Fitting a helical minibinder to a protein-lysine methyltransferase

A surface that mixes charged and oily groups poses two chemical problems at once. Nonpolar side chains need close cover, while charged ones give up water reluctantly unless offered a partner. Our target, a SET domain-containing protein-lysine N-methyltransferase from Chitinophagia, presents such a surface: glutamate-bearing loops beside a leucine-rich terminal helix. Every structure here is computed, and every binding outcome is inferred from those models without measurement.

The target sequence: MPNHHQFKLISSHPNCEVKQHLLNEQNGLFATAPFSKGDIITNFGSSKIVDTPNYLTVQVGENKHIHLSPEYLQYTNHSCEPNVLFNTSSMELECLTDIAIGDELTFFYPATEWEISQTFNCHCGKPTCVGLIQGAAELPADILNRYKITDFINAMVKKYNRLLLLF

The starting binder, with 67 residues and three helices: SEAMKEMLEILRHFAHKNPEFRELNRELRRVLRALADALDDDDEELVEEAKEEARRIMRQLRRLAAQ

A model of the two together, with the target as the first chain:
């Protein structure tokens, strides 16, 4: 899709903007400034902590999920070739690869989510596309290992691997 | 055992999108969570119950993979 003719500006923020795709009315978060790998794009926090996740939450613990603050961060979509990570140890949105002005900010949902209740098929079009997007618990290790993951997800992988050794 | 862990990972690699496989693995994770809790509580009866249930689910996963 041609990006510059198919979006409606929804809101503006210091280094990014929320734009709505005119054909399907889907929102996305887009860079208005460049970032280099390793940059911190913004700090984030929680406006609400819940024990039951939904499509807006980010997981920070086994039974702990947050609604993001600032709220516009909820518009960060999934990609199988992500350019950001919600680093839930530092509470910083981390740049994973160079981002140009106009690029969509995207993260890999399984990098933060252990189990996803509403799995979906990804249509990102990337050569490395995983297809069915599941939580980290359900992905093969060789797929998950392609991605930078949160300390929480890494701890869960280690926990379950350790339990399996008992058998 | 390392052999059990490796077997389950091989099955996951080839069958992780299969709905029956996914449901059994979710059940296995729930039982393993109960096992971890029972171990933390030093509840030997619950530890043995959780281990037996996990073995049952592991056998079901193996049978599913043989299809």
């Amino acid at each position: 899709m041609p990006n510059h003719h198919q979006f409606k500006l929804i809101s503006s923020h210091p280094n990014c903007e929320v734009k709505q795709h005119l054909l399907n009315e889907q929102n996305g978060l887009f860079a208005t400034a460049p970032f280099s790998k390793g940059d911190i794009i913004t700090n984030f926090g929680s406006s609400k902590i819940v024990d039951t996740p939904n499509y807006l939450t980010v997981q920070v613990g086994e039974n702990k999920h947050i609604h993001l603050s600032p709220e516009y961060l909820q518009y960060t979509n999934h990609s199988c070739e992500p350019n950001v990570l919600f680093n839930t140890s530092s509470m910083e949105l981390e740049c994973l690869t160079d981002i140009a002005i106009g690029d969509e900010l995207t993260f890999f949902y399984p990098a933060t989510e252990w189990e996803i209740s509403q799995t979906f098929n990804c249509h990102c079009g990337k050569p490395t596309c995983v297809g069915l997007i599941q939580g980290a618990a359900e992905l093969p290790a060789d797929i998950l290992n392609r991605y930078k993951i949160t300390d929480f997800i890494n701890a869960m992988v280690k926990k379950y691997n350790r339990l399996l050794l008992l058998f | 055992s390392e052999a059990m862990k490796e077997m389950l990972e091989i099955l996951r690699h080839f069958a992780h999108k299969n709905p029956e496989f996914r449901e059994l693995n979710r059940e296995l994770r729930r039982v393993l969570r109960a096992l971890a809790d029972a171990l933390d509580d030093d509840d030997e009866e619950l530890v043995e119950e959780a281990k037996e249930e996990a073995r049952r689910i592991m056998r079901q996963l193996r049978r599913l993979a043989a299809q």

Each round alters the running best, initially this starting design. Replaced residues always belong to the binder, and the partners they touch belong to the target.

Round one puts glutamate in place of both Ser1 and Arg29. Ser1 makes backbone hydrogen bonds with Leu164 and Leu165. Arg29, in helix 2, forms salt bridges with Glu115 and Glu138 and lies against Trp114, Ala137 and Tyr160. Predicted binding after these replacements is far weaker. No reliable pose emerges, so new contacts cannot be read, but a carboxylate facing two glutamates would plausibly be repelled.

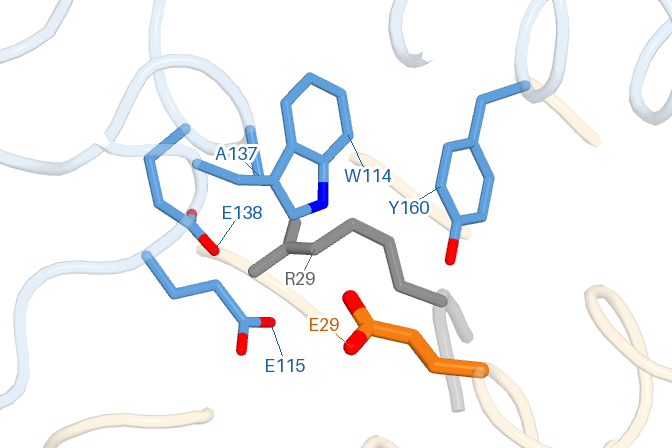
Glutamate in place of Arg29 near Glu115 and Glu138, with the old side chain gray, the new one orange and target residues blue. In every panel, a dashed line is a polar contact in that particular model; only those that persist from model to model count as bonds in the text.

Round two tries phenylalanine in place of His13, isoleucine in place of Leu39 and methionine in place of Arg55. His13, in helix 1, hydrogen-bonds to Asp142, Leu39 grazes Leu163 and Leu166, and Arg55, in helix 3, rests on Phe167. What this produces is weaker predicted binding. Ile39 and Met55 keep similar contacts, but Phe13 only brushes Pro140, and Ser1 loses its backbone bonds. Leaving Asp142 without its partner may contribute.

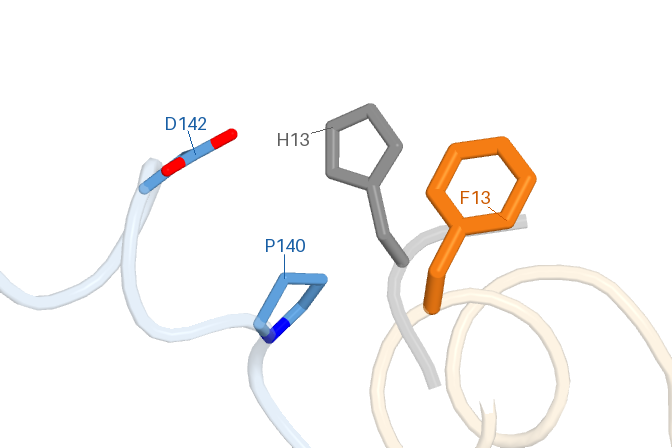
Phenylalanine in place of His13, with target Pro140 and Asp142.

Round three brings methionine in place of the salt-bridging Arg29, leucine in place of Ala36, which touches Leu163, and tyrosine in place of Met58, which touches Phe167. The result: a much worse binder, by prediction. Leu36 reaches more of the target helix, but Tyr58 finds no lasting partner. Met29 still contacts Trp114 and Tyr160 but cannot pair with the glutamates, suggesting that length without charge is insufficient.

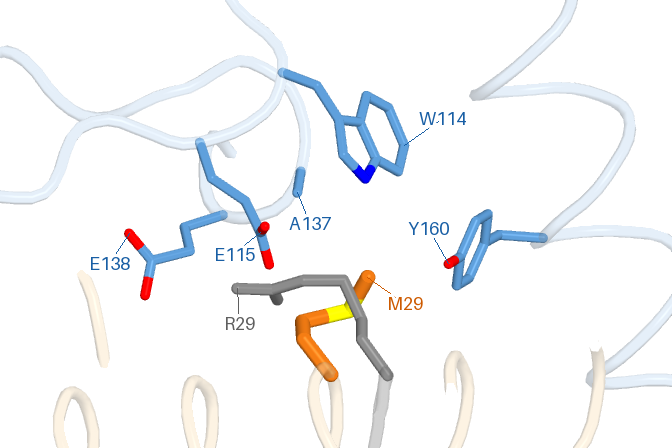
Methionine in place of Arg29, with target Trp114, Glu115, Glu138 and Tyr160.

Round four has lysine in place of Arg33, threonine in place of Lys51 and glutamate in place of Met58. Arg33 pairs with target Glu62 and hydrogen-bonds to Asn63, while the other two flank Phe167. For this variant, predicted affinity relative to the running best falls. Lys33 retains only the salt bridge, Thr51 still meets Phe167, and Glu58 hardly reaches it. Poorer cover for the ring is one possible cause.

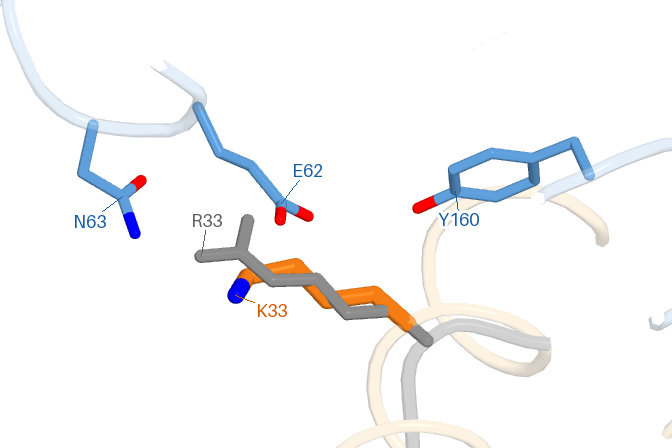
Lysine in place of Arg33, with target Glu62, Asn63 and Tyr160.

Round five sets tyrosine in place of Glu2, which lies on Leu165, with glutamate in place of Lys51 and lysine in place of Arg55, both beside Phe167. All told, the variant is predicted to bind more weakly. All three keep their partners, so the contacts do not explain the decline.

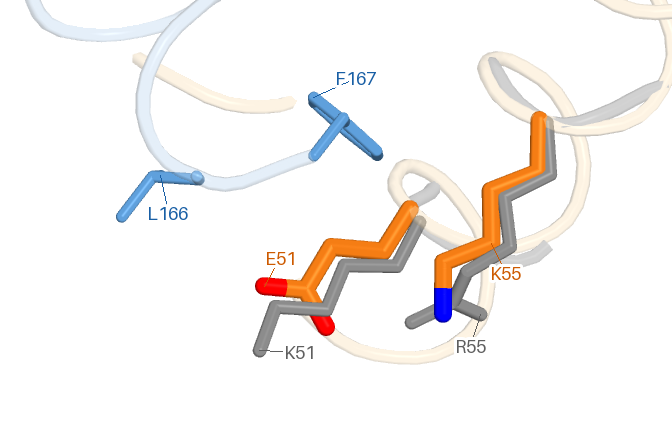
Glutamate in place of Lys51 and lysine in place of Arg55, with target Leu166 and Phe167.

Round six uses valine in place of Ser1, alanine in place of Arg29 and isoleucine in place of Arg55. The originals engage the backbone of Leu164 and Leu165, the glutamate pair and Phe167, respectively. Computed binding afterward is weaker. Ile55 stays on Phe167, but Val1 disengages, Ala29 scarcely reaches Glu138, and the binder's Arg33 loses its salt bridge. Missing charge pairs again offer a likely explanation.

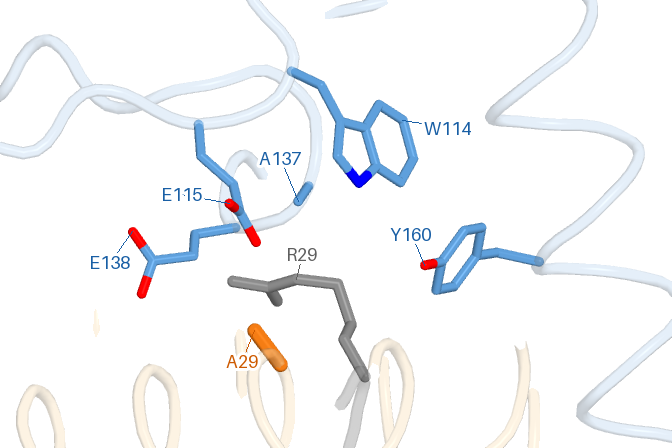
Alanine in place of Arg29, with target Trp114, Glu115, Glu138 and Tyr160.

Round seven introduces glutamine in place of Arg33, histidine in place of Leu35 and valine in place of Arg55. Arg33 holds target Glu62 and Asn63, Leu35 spans Leu163 and Phe167, and Arg55 adjoins Phe167. What these replacements produce in the model is far weaker binding. Gln33 turns to Lys159 and Leu163, His35 keeps only Phe167, and Val55 loses contact. The design probably suffers from giving up a salt bridge and nonpolar cover together.

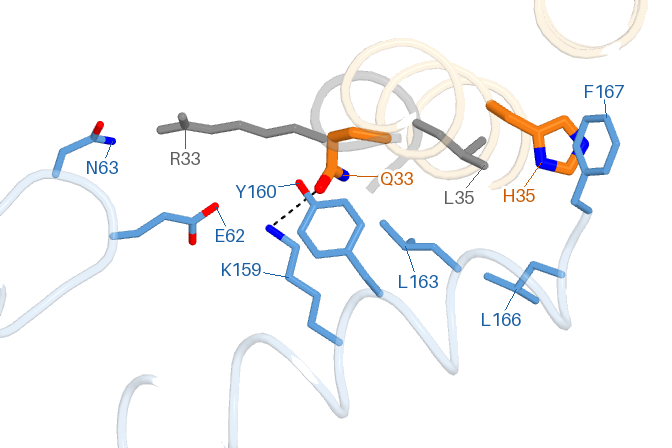
Glutamine in place of Arg33 and histidine in place of Leu35, with target Glu62, Lys159, Leu163 and Phe167.

Round eight takes tyrosine in place of Arg26, aspartate in place of Arg29 and alanine in place of Arg33. Between them, these helix 2 arginines pair with Glu138, Glu115 and Glu62. The prediction: a much worse binder. The pose changes, leaving Tyr26 unengaged, Asp29 against Lys159 and Ala33 just within reach of Arg162. This suggests that the positive face helps orient the binder.

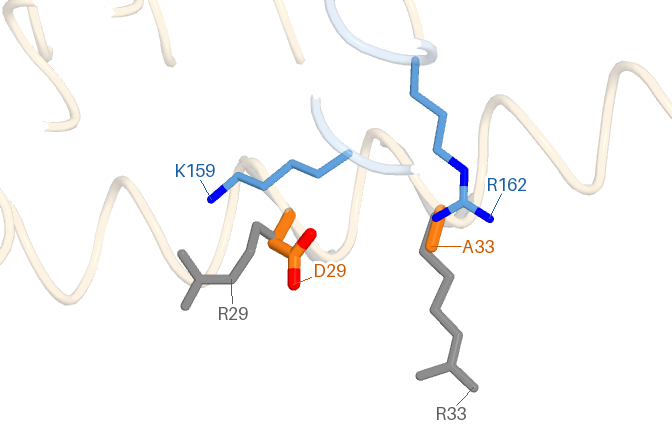
Aspartate in place of Arg29 and alanine in place of Arg33, with target Lys159 and Arg162 and the old binder laid onto the new pose.

Round nine puts asparagine in place of His16, tyrosine in place of Lys17 and methionine in place of Leu32. His16 contacts Gln134 and Pro140, Lys17 contacts Val130 and Leu132, and Leu32 nestles among Tyr160, Leu163, Leu164 and Phe167. Expected affinity relative to the running best falls. Met32 keeps the same neighbors, Asn16 bonds to the Val130 backbone, Tyr17 disengages, and Ser1 loses its backbone bonds. Helix 1 may be less secure at both ends.

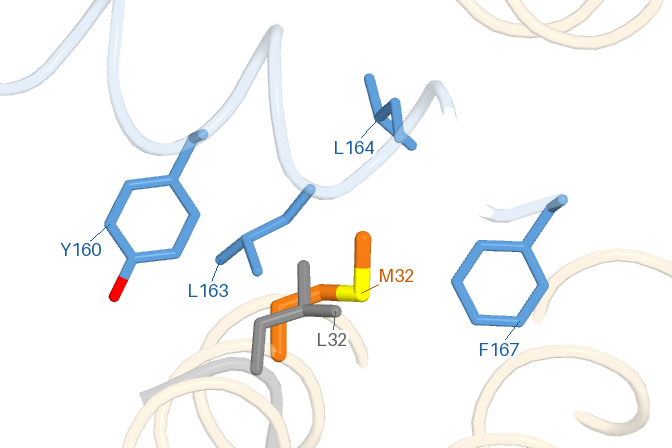
Methionine in place of Leu32, with target Tyr160, Leu163, Leu164 and Phe167.

Round ten pairs tyrosine in place of Arg26, a partner of Glu138, with glutamine in place of Lys51, a neighbor of Phe167. All told, this variant binds far more weakly in the prediction. Gln51 keeps Phe167 and adds a hydrogen bond to the Leu166 backbone, but Tyr26 has no stable contact, and the binder's Arg33 parts from Glu62. The lost salt bridges seem to outweigh the gain.

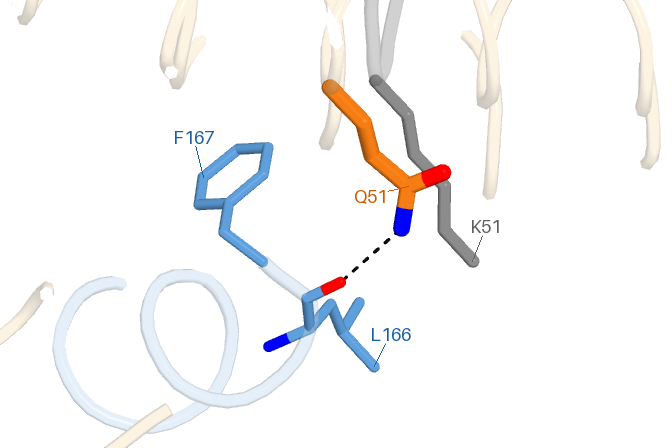
Glutamine in place of Lys51, with target Leu166 and Phe167.

Round eleven tries alanine in place of Leu32, within the nonpolar cluster, and valine in place of Ala54, against Phe167. Modelled binding after this pair is far weaker. Val54 still touches Phe167, but Ala32 reaches only Tyr160. A lone methyl group probably leaves the target's leucines poorly covered.

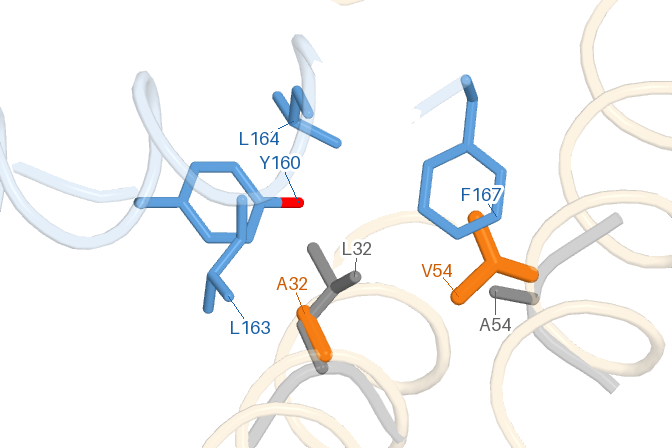
Alanine in place of Leu32 and valine in place of Ala54, with target Tyr160, Leu163, Leu164 and Phe167.

Round twelve brings isoleucine in place of Lys5, arginine in place of His16 and lysine in place of Arg33. Lys5 lies on Asn161, His16 meets Gln134 and Pro140, and Arg33 holds Glu62 and Asn63. What this produces is tighter predicted binding, and all three are carried forward. Ile5 adds nonpolar contact with Leu164 and Leu165. Arg16 hydrogen-bonds to Gln134 and the backbones of Val130 and Leu132, and lies along Leu132, Pro140 and Ile143. Lys33 only grazes its neighbors, so the helix 1 replacements are the likelier contributors, though neither is tested alone.

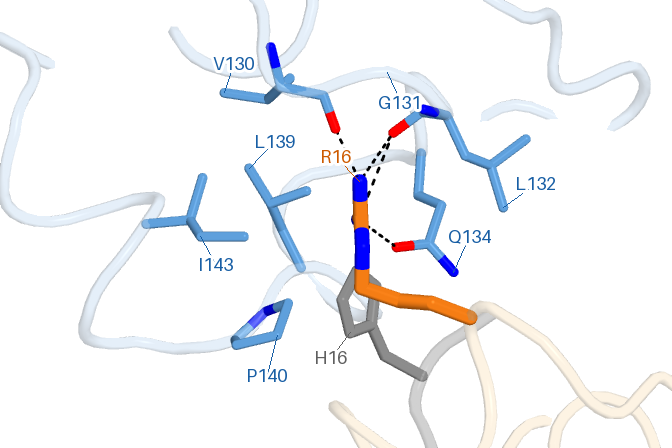
Arginine in place of His16, with target Val130, Leu132, Gln134, Pro140 and Ile143.

Round thirteen has lysine in place of Arg12 and aspartate in place of Ala36. Arg12 now bonds to the Ala137 backbone and touches Glu138 and Pro140, while Ala36 rests on Leu163. The forecast: a better binder, which becomes the running best. Lys12 keeps Ala137 and Pro140, and Asp36 adds a salt bridge with Lys159 while retaining Leu163. That pairing may help, as may the binder's Glu9 no longer crowding the like-charged Asp142, but the credit cannot be divided.

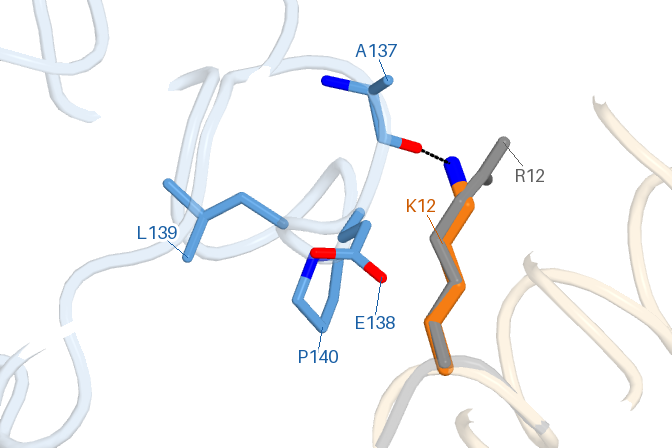
Lysine in place of Arg12, with target Ala137, Glu138 and Pro140.

Round fourteen sets isoleucine in place of Leu8, which touches Leu164, and serine in place of Lys17, which by now has no regular partner. Predicted affinity stays about level, and the running best stands. Ile8 keeps Leu164 and Ser17 remains unengaged, consistent with one similar nonpolar group serving for another.

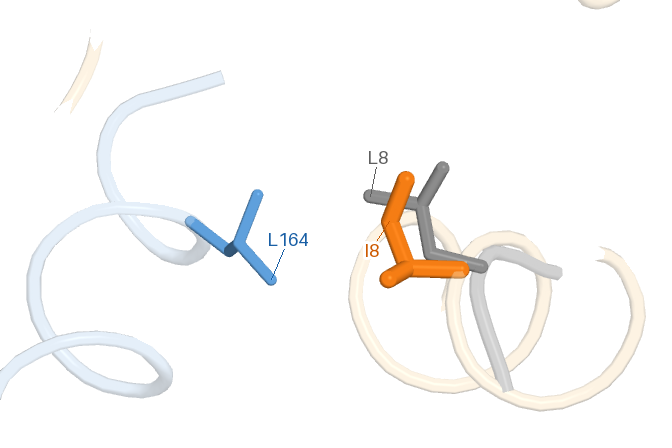
Isoleucine in place of Leu8, with target Leu164.

Round fifteen combines methionine in place of Arg16, with its hydrogen bonds to the target loop, and serine in place of the unengaged Lys17. All told, the variant is expected to bind about as before, and it is not kept. Ser17 stays free, while Met16 loses those bonds but still covers Pro140 and Ile143. Nonpolar contact may be what counts here, or new contacts from the binder's Arg22 to Leu132 and Arg26 to Gln134 may compensate.

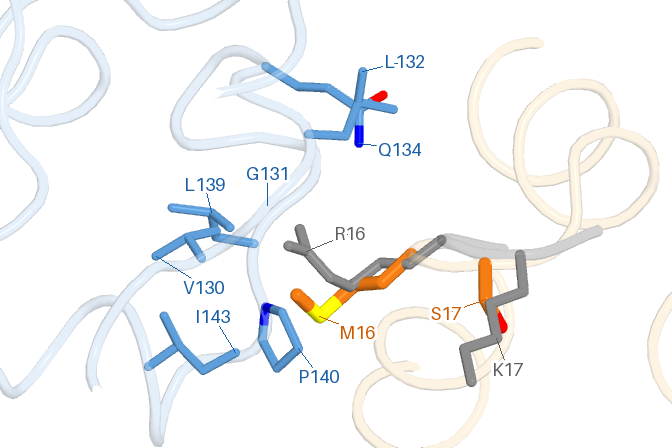
Methionine in place of Arg16 and serine in place of Lys17, with target Val130, Leu132, Pro140 and Ile143.

Round sixteen uses alanine in place of Arg26, which pairs with Glu138, and arginine in place of Leu35, which spans Leu163 and Phe167. Predicted binding after these replacements is far weaker. The model settles on no dependable pose. Either removing a salt bridge or pushing a charge into an oily patch could be responsible.

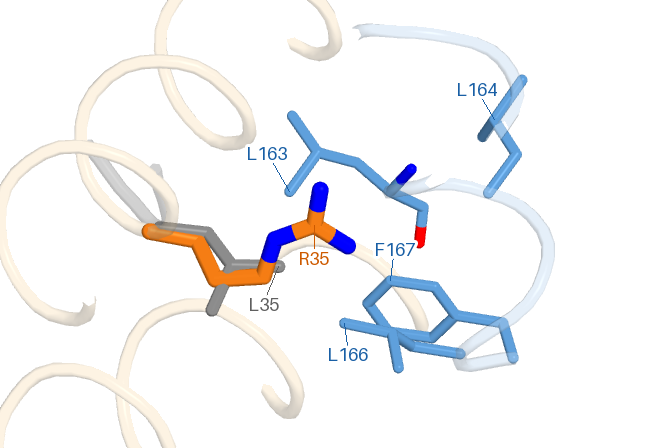
Arginine in place of Leu35, with target Leu163, Leu164, Leu166 and Phe167 and the variant laid onto the earlier pose.

The overall best comes from round thirteen and carries Ile5, Lys12, Arg16, Lys33 and Asp36. It is predicted to bind far better than the start, with a confidently modelled interface in which Lys33 pairs with target Glu62.

Its sequence: SEAMIEMLEILKHFARKNPEFRELNRELRRVLKALDDALDDDDEELVEEAKEEARRIMRQLRRLAAQ

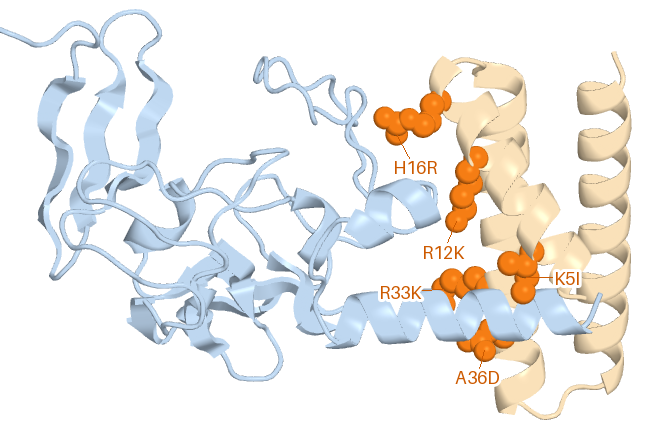
The final complex, with the target pale blue, the binder pale orange and side chains that differ from the start as orange spheres.

Since replacements always come in groups, the lessons are inferences. The predictions favor a positive face on helix 2, with arginines at binder positions 26 and 29 for Glu138 and Glu115, and lysine or arginine at 33 for Glu62. They favor leucines at 32 and 35 against the nonpolar patch of Tyr160, Leu163, Leu164 and Phe167, with aspartate at 36 facing Lys159. On helix 1, they favor branched nonpolar side chains at 5 and 8, a positive residue at 12, a hydrogen-bonding partner for Asp142 at 13, and arginine or methionine at 16 over Pro140 and Ile143. Position 17 appears to tolerate serine.

The predictions argue against neutralizing or reversing the charges at 26 and 29, shrinking Leu32, or making position 35 polar. They also favor leaving Ser1 at the target helix, and Lys51, Ala54, Arg55 and Met58 around Phe167, since every variant that alters them is modelled to bind more weakly.